# Shaping a minibinder for a cupin domain protein

The target is a cupin domain-containing protein from Gammaproteobacteria, possibly a single domain of it.

Target sequence: MTVIIKRQATPEEQQASQHWALWESGETDRFAYQYDQDVQFVVQSGEAVIHSPGNPPVAIAAGNHVTIRKGVDGLWAIRTPVVNRYQYL

Starting minibinder, 68 residues: GESPFEQARRVLREIVANRDRLSKAEMLRIIKELMREMQELGGQGSREQQAWNSEANAVLRMVRAMPQ

The site comprises target strand residues A21 to E24 and R30 to Y33, the loop between them, and Y86 and Y88 on another strand. It offers both acidic side chains and aromatic rings.

All structures and outcomes here come from computational prediction, not measurement. Mutations are always in the binder, and each candidate is built from and compared with the current lead, initially the starting design.

## The charged and polar contacts

Is K32N/E40L a neutral change as far as binding goes?

Prediction: No, it is highly detrimental. In the lead, binder K32 lies against target E27 and forms a salt bridge with target D29, while binder E40 touches target F31. The candidate cannot be placed reliably. Losing the positive charge beside an acidic loop is a plausible cause, but neither mutation is tested alone.

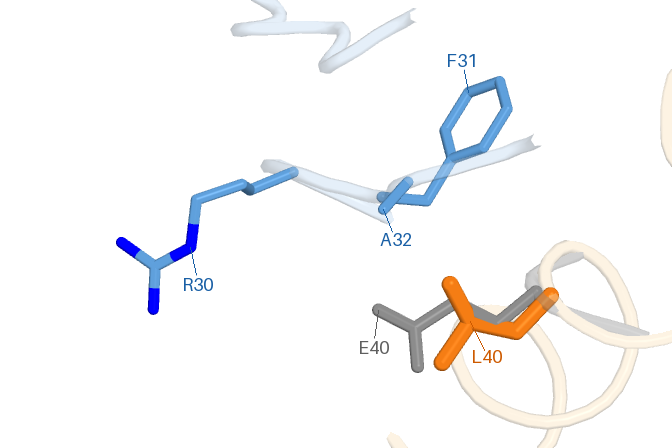
E40L overlaid on the earlier pose, with the old side chain gray, the new one orange, and target R30, F31 and A32 blue. Only one of the repeated predictions is pictured each time, with dashes for its possible hydrogen bonds; the description keeps to bonds found in a majority of the models.

Is binding to the target diminished in the Q44V/R64N candidate?

Prediction: Yes, greatly. Binder Q44 originally rests on target W23 and Y86 and hydrogen-bonds to target N84, while binder R64 pairs with target E27. Valine lacks the amide and asparagine the charge, so either loss might explain why no dependable binding arrangement emerges.

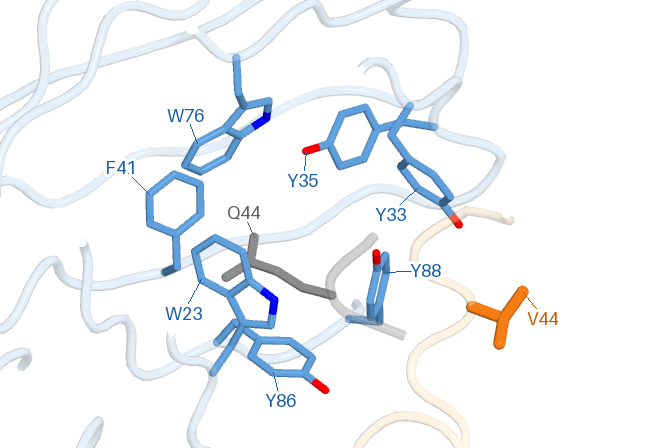
Q44V overlaid on the earlier pose, near target W23, Y86 and Y88.

Would G43I/R64K likely compromise the binder's hold on the target?

Prediction: Yes, severely. Binder G43, in a loop, only grazes target W23 and Y33, and isoleucine may crowd them or strain the turn. Lysine keeps the charge facing target E27 but has less reach than arginine. The candidate's placement is too uncertain to separate these possibilities.

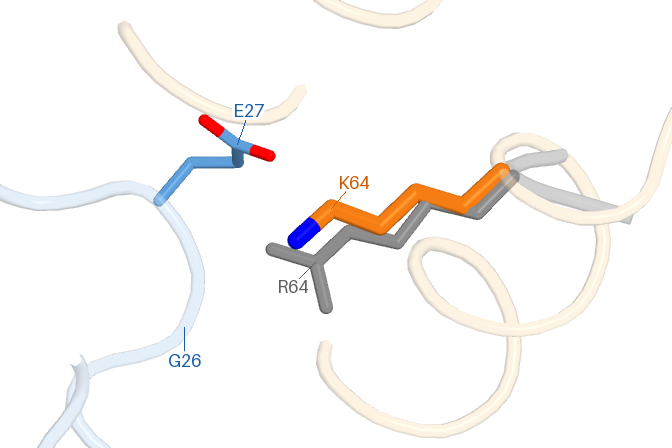
R64K overlaid on the earlier pose, beside target G26 and E27.

Is R36H/Q39F/E40V/R61Y neutral for binding?

Prediction: No, it is strongly detrimental. The mutations remove the side chains behind binder Q39's hydrogen bond to target T28 and binder R61's salt bridge to target E24. Binder E40 also contacts the target in the lead, R36 only faintly. With no trustworthy complex, blame cannot be assigned.

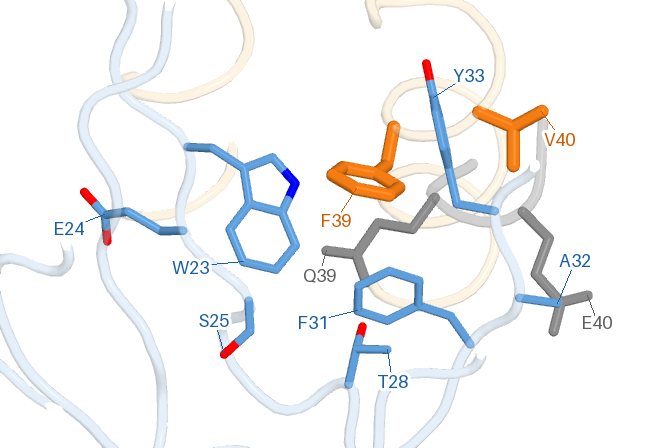
Q39F and E40V with target W23, T28, F31 and A32.

Is binding diminished in the G45E/Q50M/R61K/R64F candidate?

Prediction: Yes, sharply, and the starting design remains the lead. There, binder Q50 and the backbone of G45 hydrogen-bond to target Y86, while binder R61 and R64 pair with target E24 and E27. The candidate finds no convincing fit, perhaps because the aromatic and acidic contacts are disturbed together.

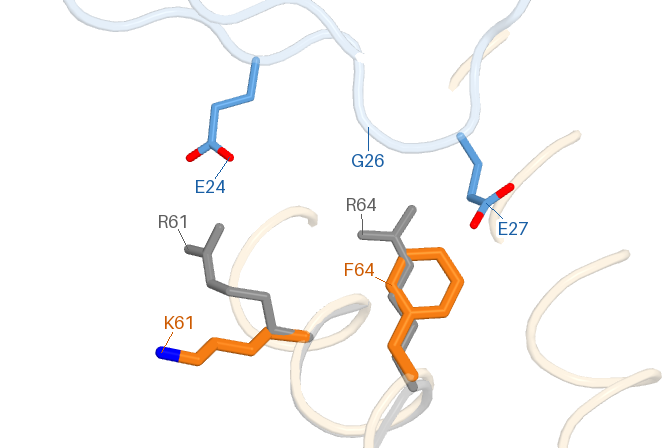
R64F and R61K overlaid on the earlier pose, facing target E24, G26 and E27.

## The target loop and neighboring rings

Would L60A likely compromise the binder's hold?

Prediction: Unlikely; the hold would probably tighten, and L60A is carried forward. Leucine on the binder's third helix touches target G26 and E27. Alanine retains only the E27 contact, and binder M35 now reaches that residue too. A smaller side chain may let the target loop settle more comfortably against the helices.

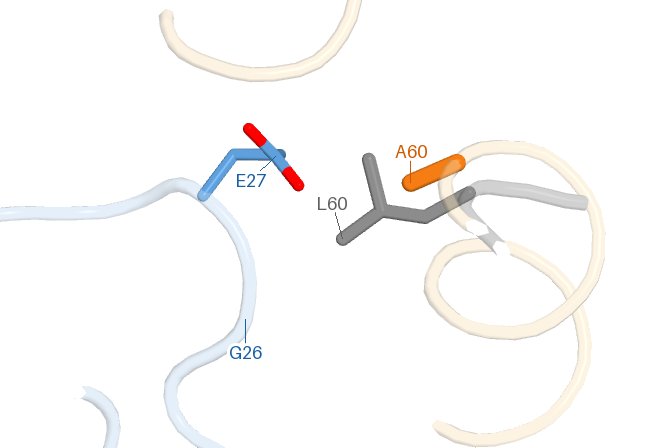
L60A beside target G26 and E27.

Is Q39Y/Q44M a neutral change as far as binding goes?

Prediction: No, it is highly beneficial, and both mutations join the lead. Binder Y39 keeps glutamine's packing against target W23, T28 and F31 and its hydrogen bond to the target S25 backbone. It gives up the bond to target T28 but adds one to the E24 backbone, along with packing against S25. Tyrosine seems to suit a spot where rings adjoin exposed backbone.

Binder M44 still touches target W23 and Y86, trades the hydrogen bond to target N84 for packing, reaches target F41, and forms a backbone hydrogen bond with Y86. Elsewhere, binder I31 meets target E27, and binder K32 gains a backbone hydrogen bond with target T28. Neither mutation can take sole credit.

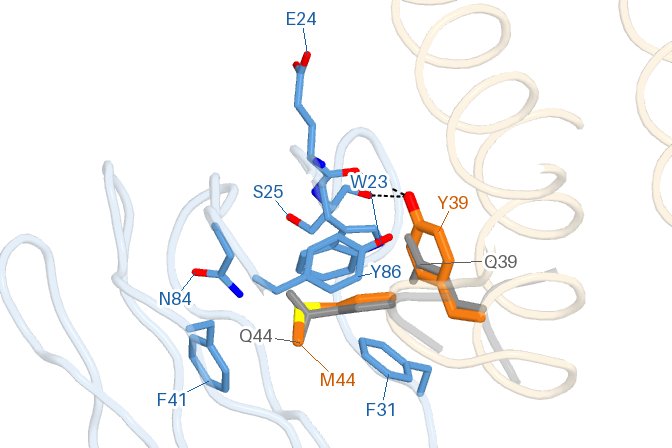
Q39Y and Q44M among target W23, E24, S25, F31, F41, N84 and Y86.

## Behind and around the binding face

Is binding diminished in the I15L/W52F candidate?

Prediction: Yes, drastically. Neither binder I15, on the first helix, nor W52, on the third, consistently touches the target, yet the candidate has no reliable docked position. Contacts do not explain this; altered packing within the binder is one possibility.

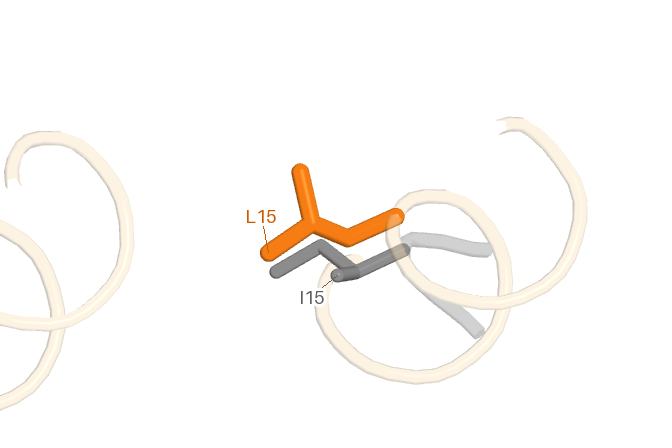
I15L, with no target residue close enough to draw.

Would M62L likely loosen the binder's hold?

Prediction: Unlikely; the hold probably stays about the same, and the lead keeps M62. Neither methionine nor leucine makes lasting target contact from this third-helix position, consistent with a tolerated hydrophobic swap.

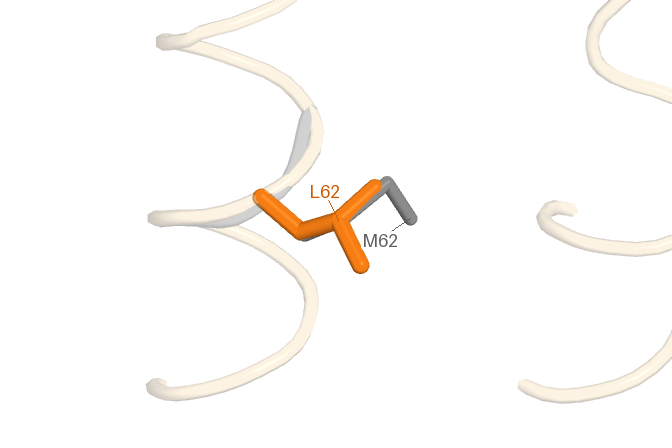
M62L, with no target residue near enough to show.

Is I31L neutral for binding?

Prediction: No, it is detrimental, so the lead is unchanged. Isoleucine and leucine both rest against target E27 from the binder's second helix, leaving the decline unexplained by contacts.

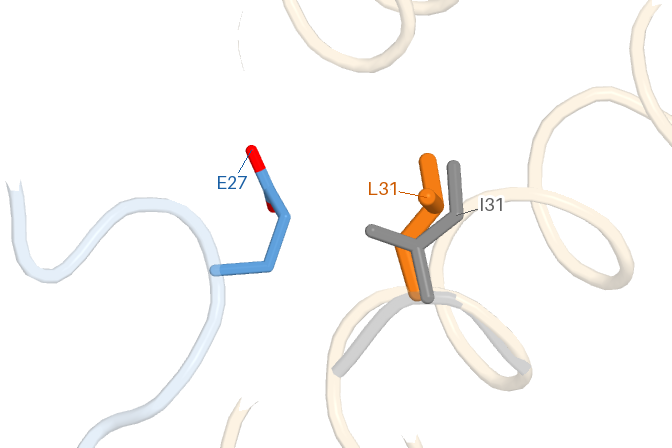
I31L beside target E27.

Is binding diminished in the R47P candidate?

Prediction: Yes, greatly. Binder R47 has no persistent target contact, but with proline the complex becomes uncertain. Proline restricts the backbone and might distort the start of the third helix or the loop leading into it.

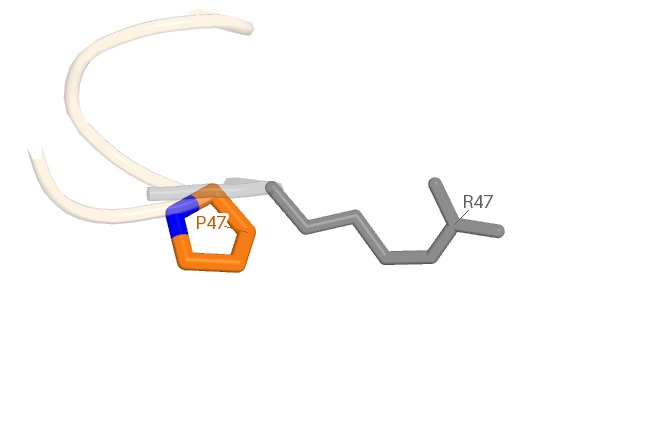
R47P, with no target residue within drawing range.

Would G43L/Q50K likely compromise the binder's hold?

Prediction: Yes, severely. In the lead, binder G43 skims target W23 and Y33, while binder Q50 touches target A21 and hydrogen-bonds to target Y86. The candidate's contacts cannot be read with confidence. Another setback with a bulky residue at binder position 43 suggests that glycine matters, although neither replacement comes alone.

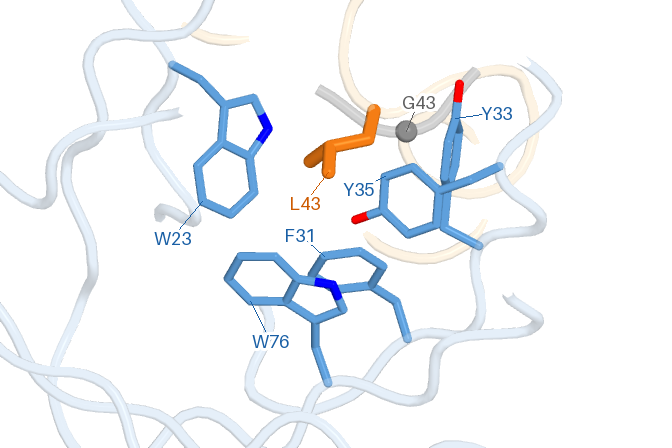
G43L near target W23, F31 and Y33.

Is R9M/I31L/Q49A/S54A a neutral change as far as binding goes?

Prediction: No, it is beneficial, and all four mutations are carried forward. Only binder position 31 steadily touches the target, at E27 as before. Elsewhere, binder G43 and M44 gain backbone hydrogen bonds with target Y33, and binder M35 reaches target T28. Binder M44 leaves target W23 and F41, and binder R36 loses its backbone bond with target T28.

Since I31L alone is unfavorable, the other mutations apparently outweigh or alter its effect, perhaps by adjusting how the helices pack.

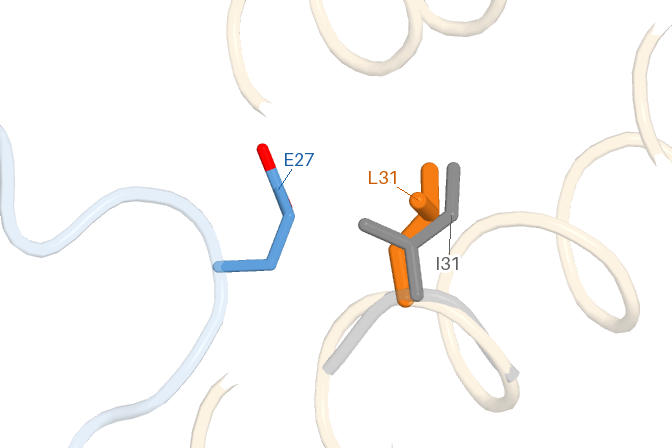
I31L next to target E27.

## The second helix and the binder loop

Is binding diminished in the K32L/E40V/M44F/G45Y candidate?

Prediction: Yes, sharply. Leucine cannot reproduce binder K32's salt bridge to target D29, nor valine binder E40's hydrogen bond to the target A32 backbone. The binder loop also changes, both at M44, which engages target Y33 and Y86, and at G45, which brushes target Y86 and Y88. No credible complex remains to show which change matters most.

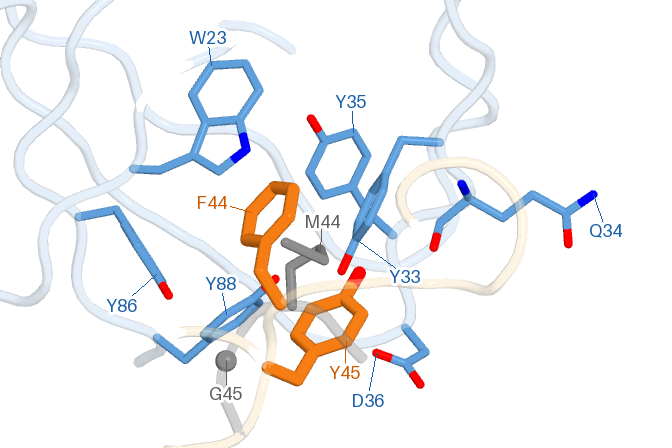
M44F and G45Y overlaid on the earlier pose, near target W23, Y33, Y86 and Y88.

Would M35F likely compromise the binder's hold?

Prediction: Unlikely; the hold probably changes little, and the lead keeps M35. Phenylalanine covers target G26, E27 and T28, as methionine does, and adds S25. Binder Y39 and Q50 gain hydrogen bonds to target W23 and Y86, respectively, but binder K32 lets go of target T28, and binder Q50 of target A21. The gains and losses may cancel.

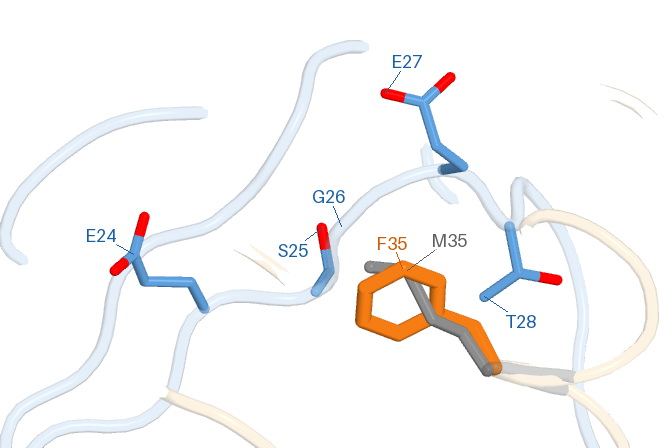
M35F against target E24 through T28.

Is M44F/Q50E/W52F/M62R neutral for binding?

Prediction: Yes, roughly neutral, so the lead stands. Binder F44 packs among target W23, F31, Y33 and Y88 but lacks M44's backbone bonds to target Y33 and Y86. Binder E50 only skims target A21 and Y86, and binder positions 52 and 62 stay off the interface. Packing against target T28 passes from binder M35 to R36. Binder G45 gains a backbone bond to target Y86, while binder G43 loses its own to target Y33.

M44F and W52F are tolerated here, which casts suspicion on their companions in earlier candidates without proving them responsible.

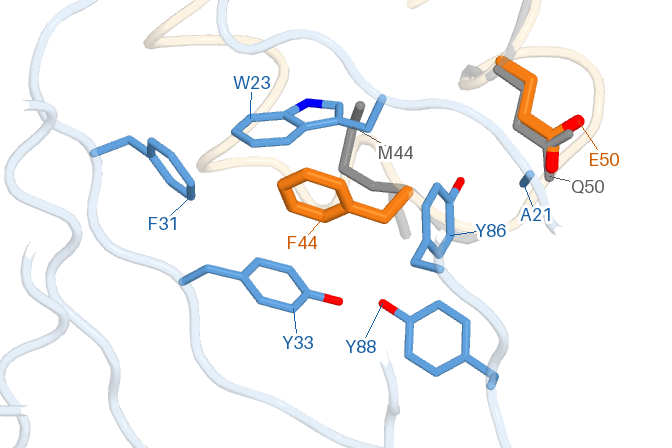
M44F and Q50E with target A21, W23, F31, Y33, Y86 and Y88.

Is binding diminished in the R36Y/E40M candidate?

Prediction: Yes, diminished, and neither mutation is kept. Binder Y36 retains arginine's contact with target F31 and adds target R30. Binder M40 still touches target A32 but loses glutamate's hydrogen bond to that backbone and its packing against target F31. Binder K32 also loses its backbone bond with target T28. The added packing apparently fails to repay these losses.

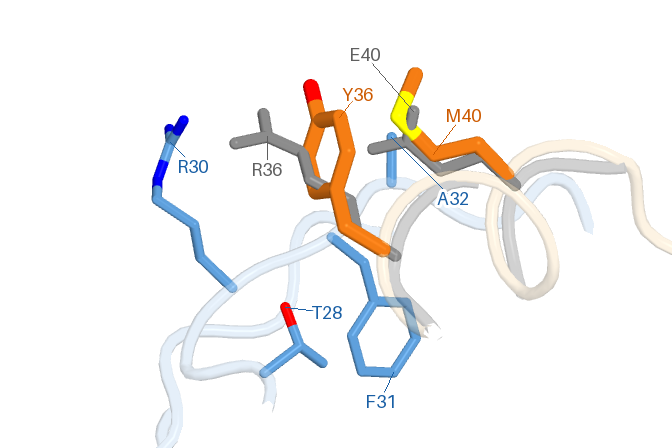
R36Y and E40M near target T28, R30, F31 and A32.

## The whole interface

The best design carries R9M/I31L/Q39Y/Q44M/Q49A/S54A/L60A. Its interface is confidently modelled, and it is predicted to bind far better than the starting design.

Final sequence: GESPFEQAMRVLREIVANRDRLSKAEMLRILKELMREMYELGGMGSREAQAWNAEANAVARMVRAMPQ

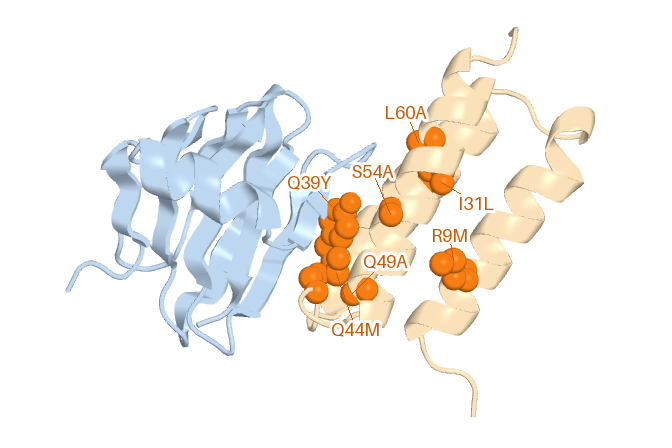
The final complex, with the target pale blue, the binder pale orange, and side chains that differ from the start as orange spheres.

The predictions favor positive charges facing the target's acidic patch: binder K32, R61 and R64 pair with target D29, E24 and E27, respectively. Every candidate altering them fares far worse, though always with other mutations present. Against the target loop, small alanine is preferred to leucine at binder position 60, while position 35 accepts methionine or phenylalanine.

For the target's aromatic surface, the predictions favor binder Y39 together with M44, combining ring packing with backbone hydrogen bonds. Phenylalanine at 44 is tolerated in one combination. Binder E40, N53 and N57 supply polar groups to the target backbone, although the asparagines are never varied.

The predictions argue against proline at binder position 47 and, less directly, against bulky replacements for G43 or G45 and hydrophobic replacements for E40. Positions away from the target also deserve care, since changing them can sharply reduce predicted binding.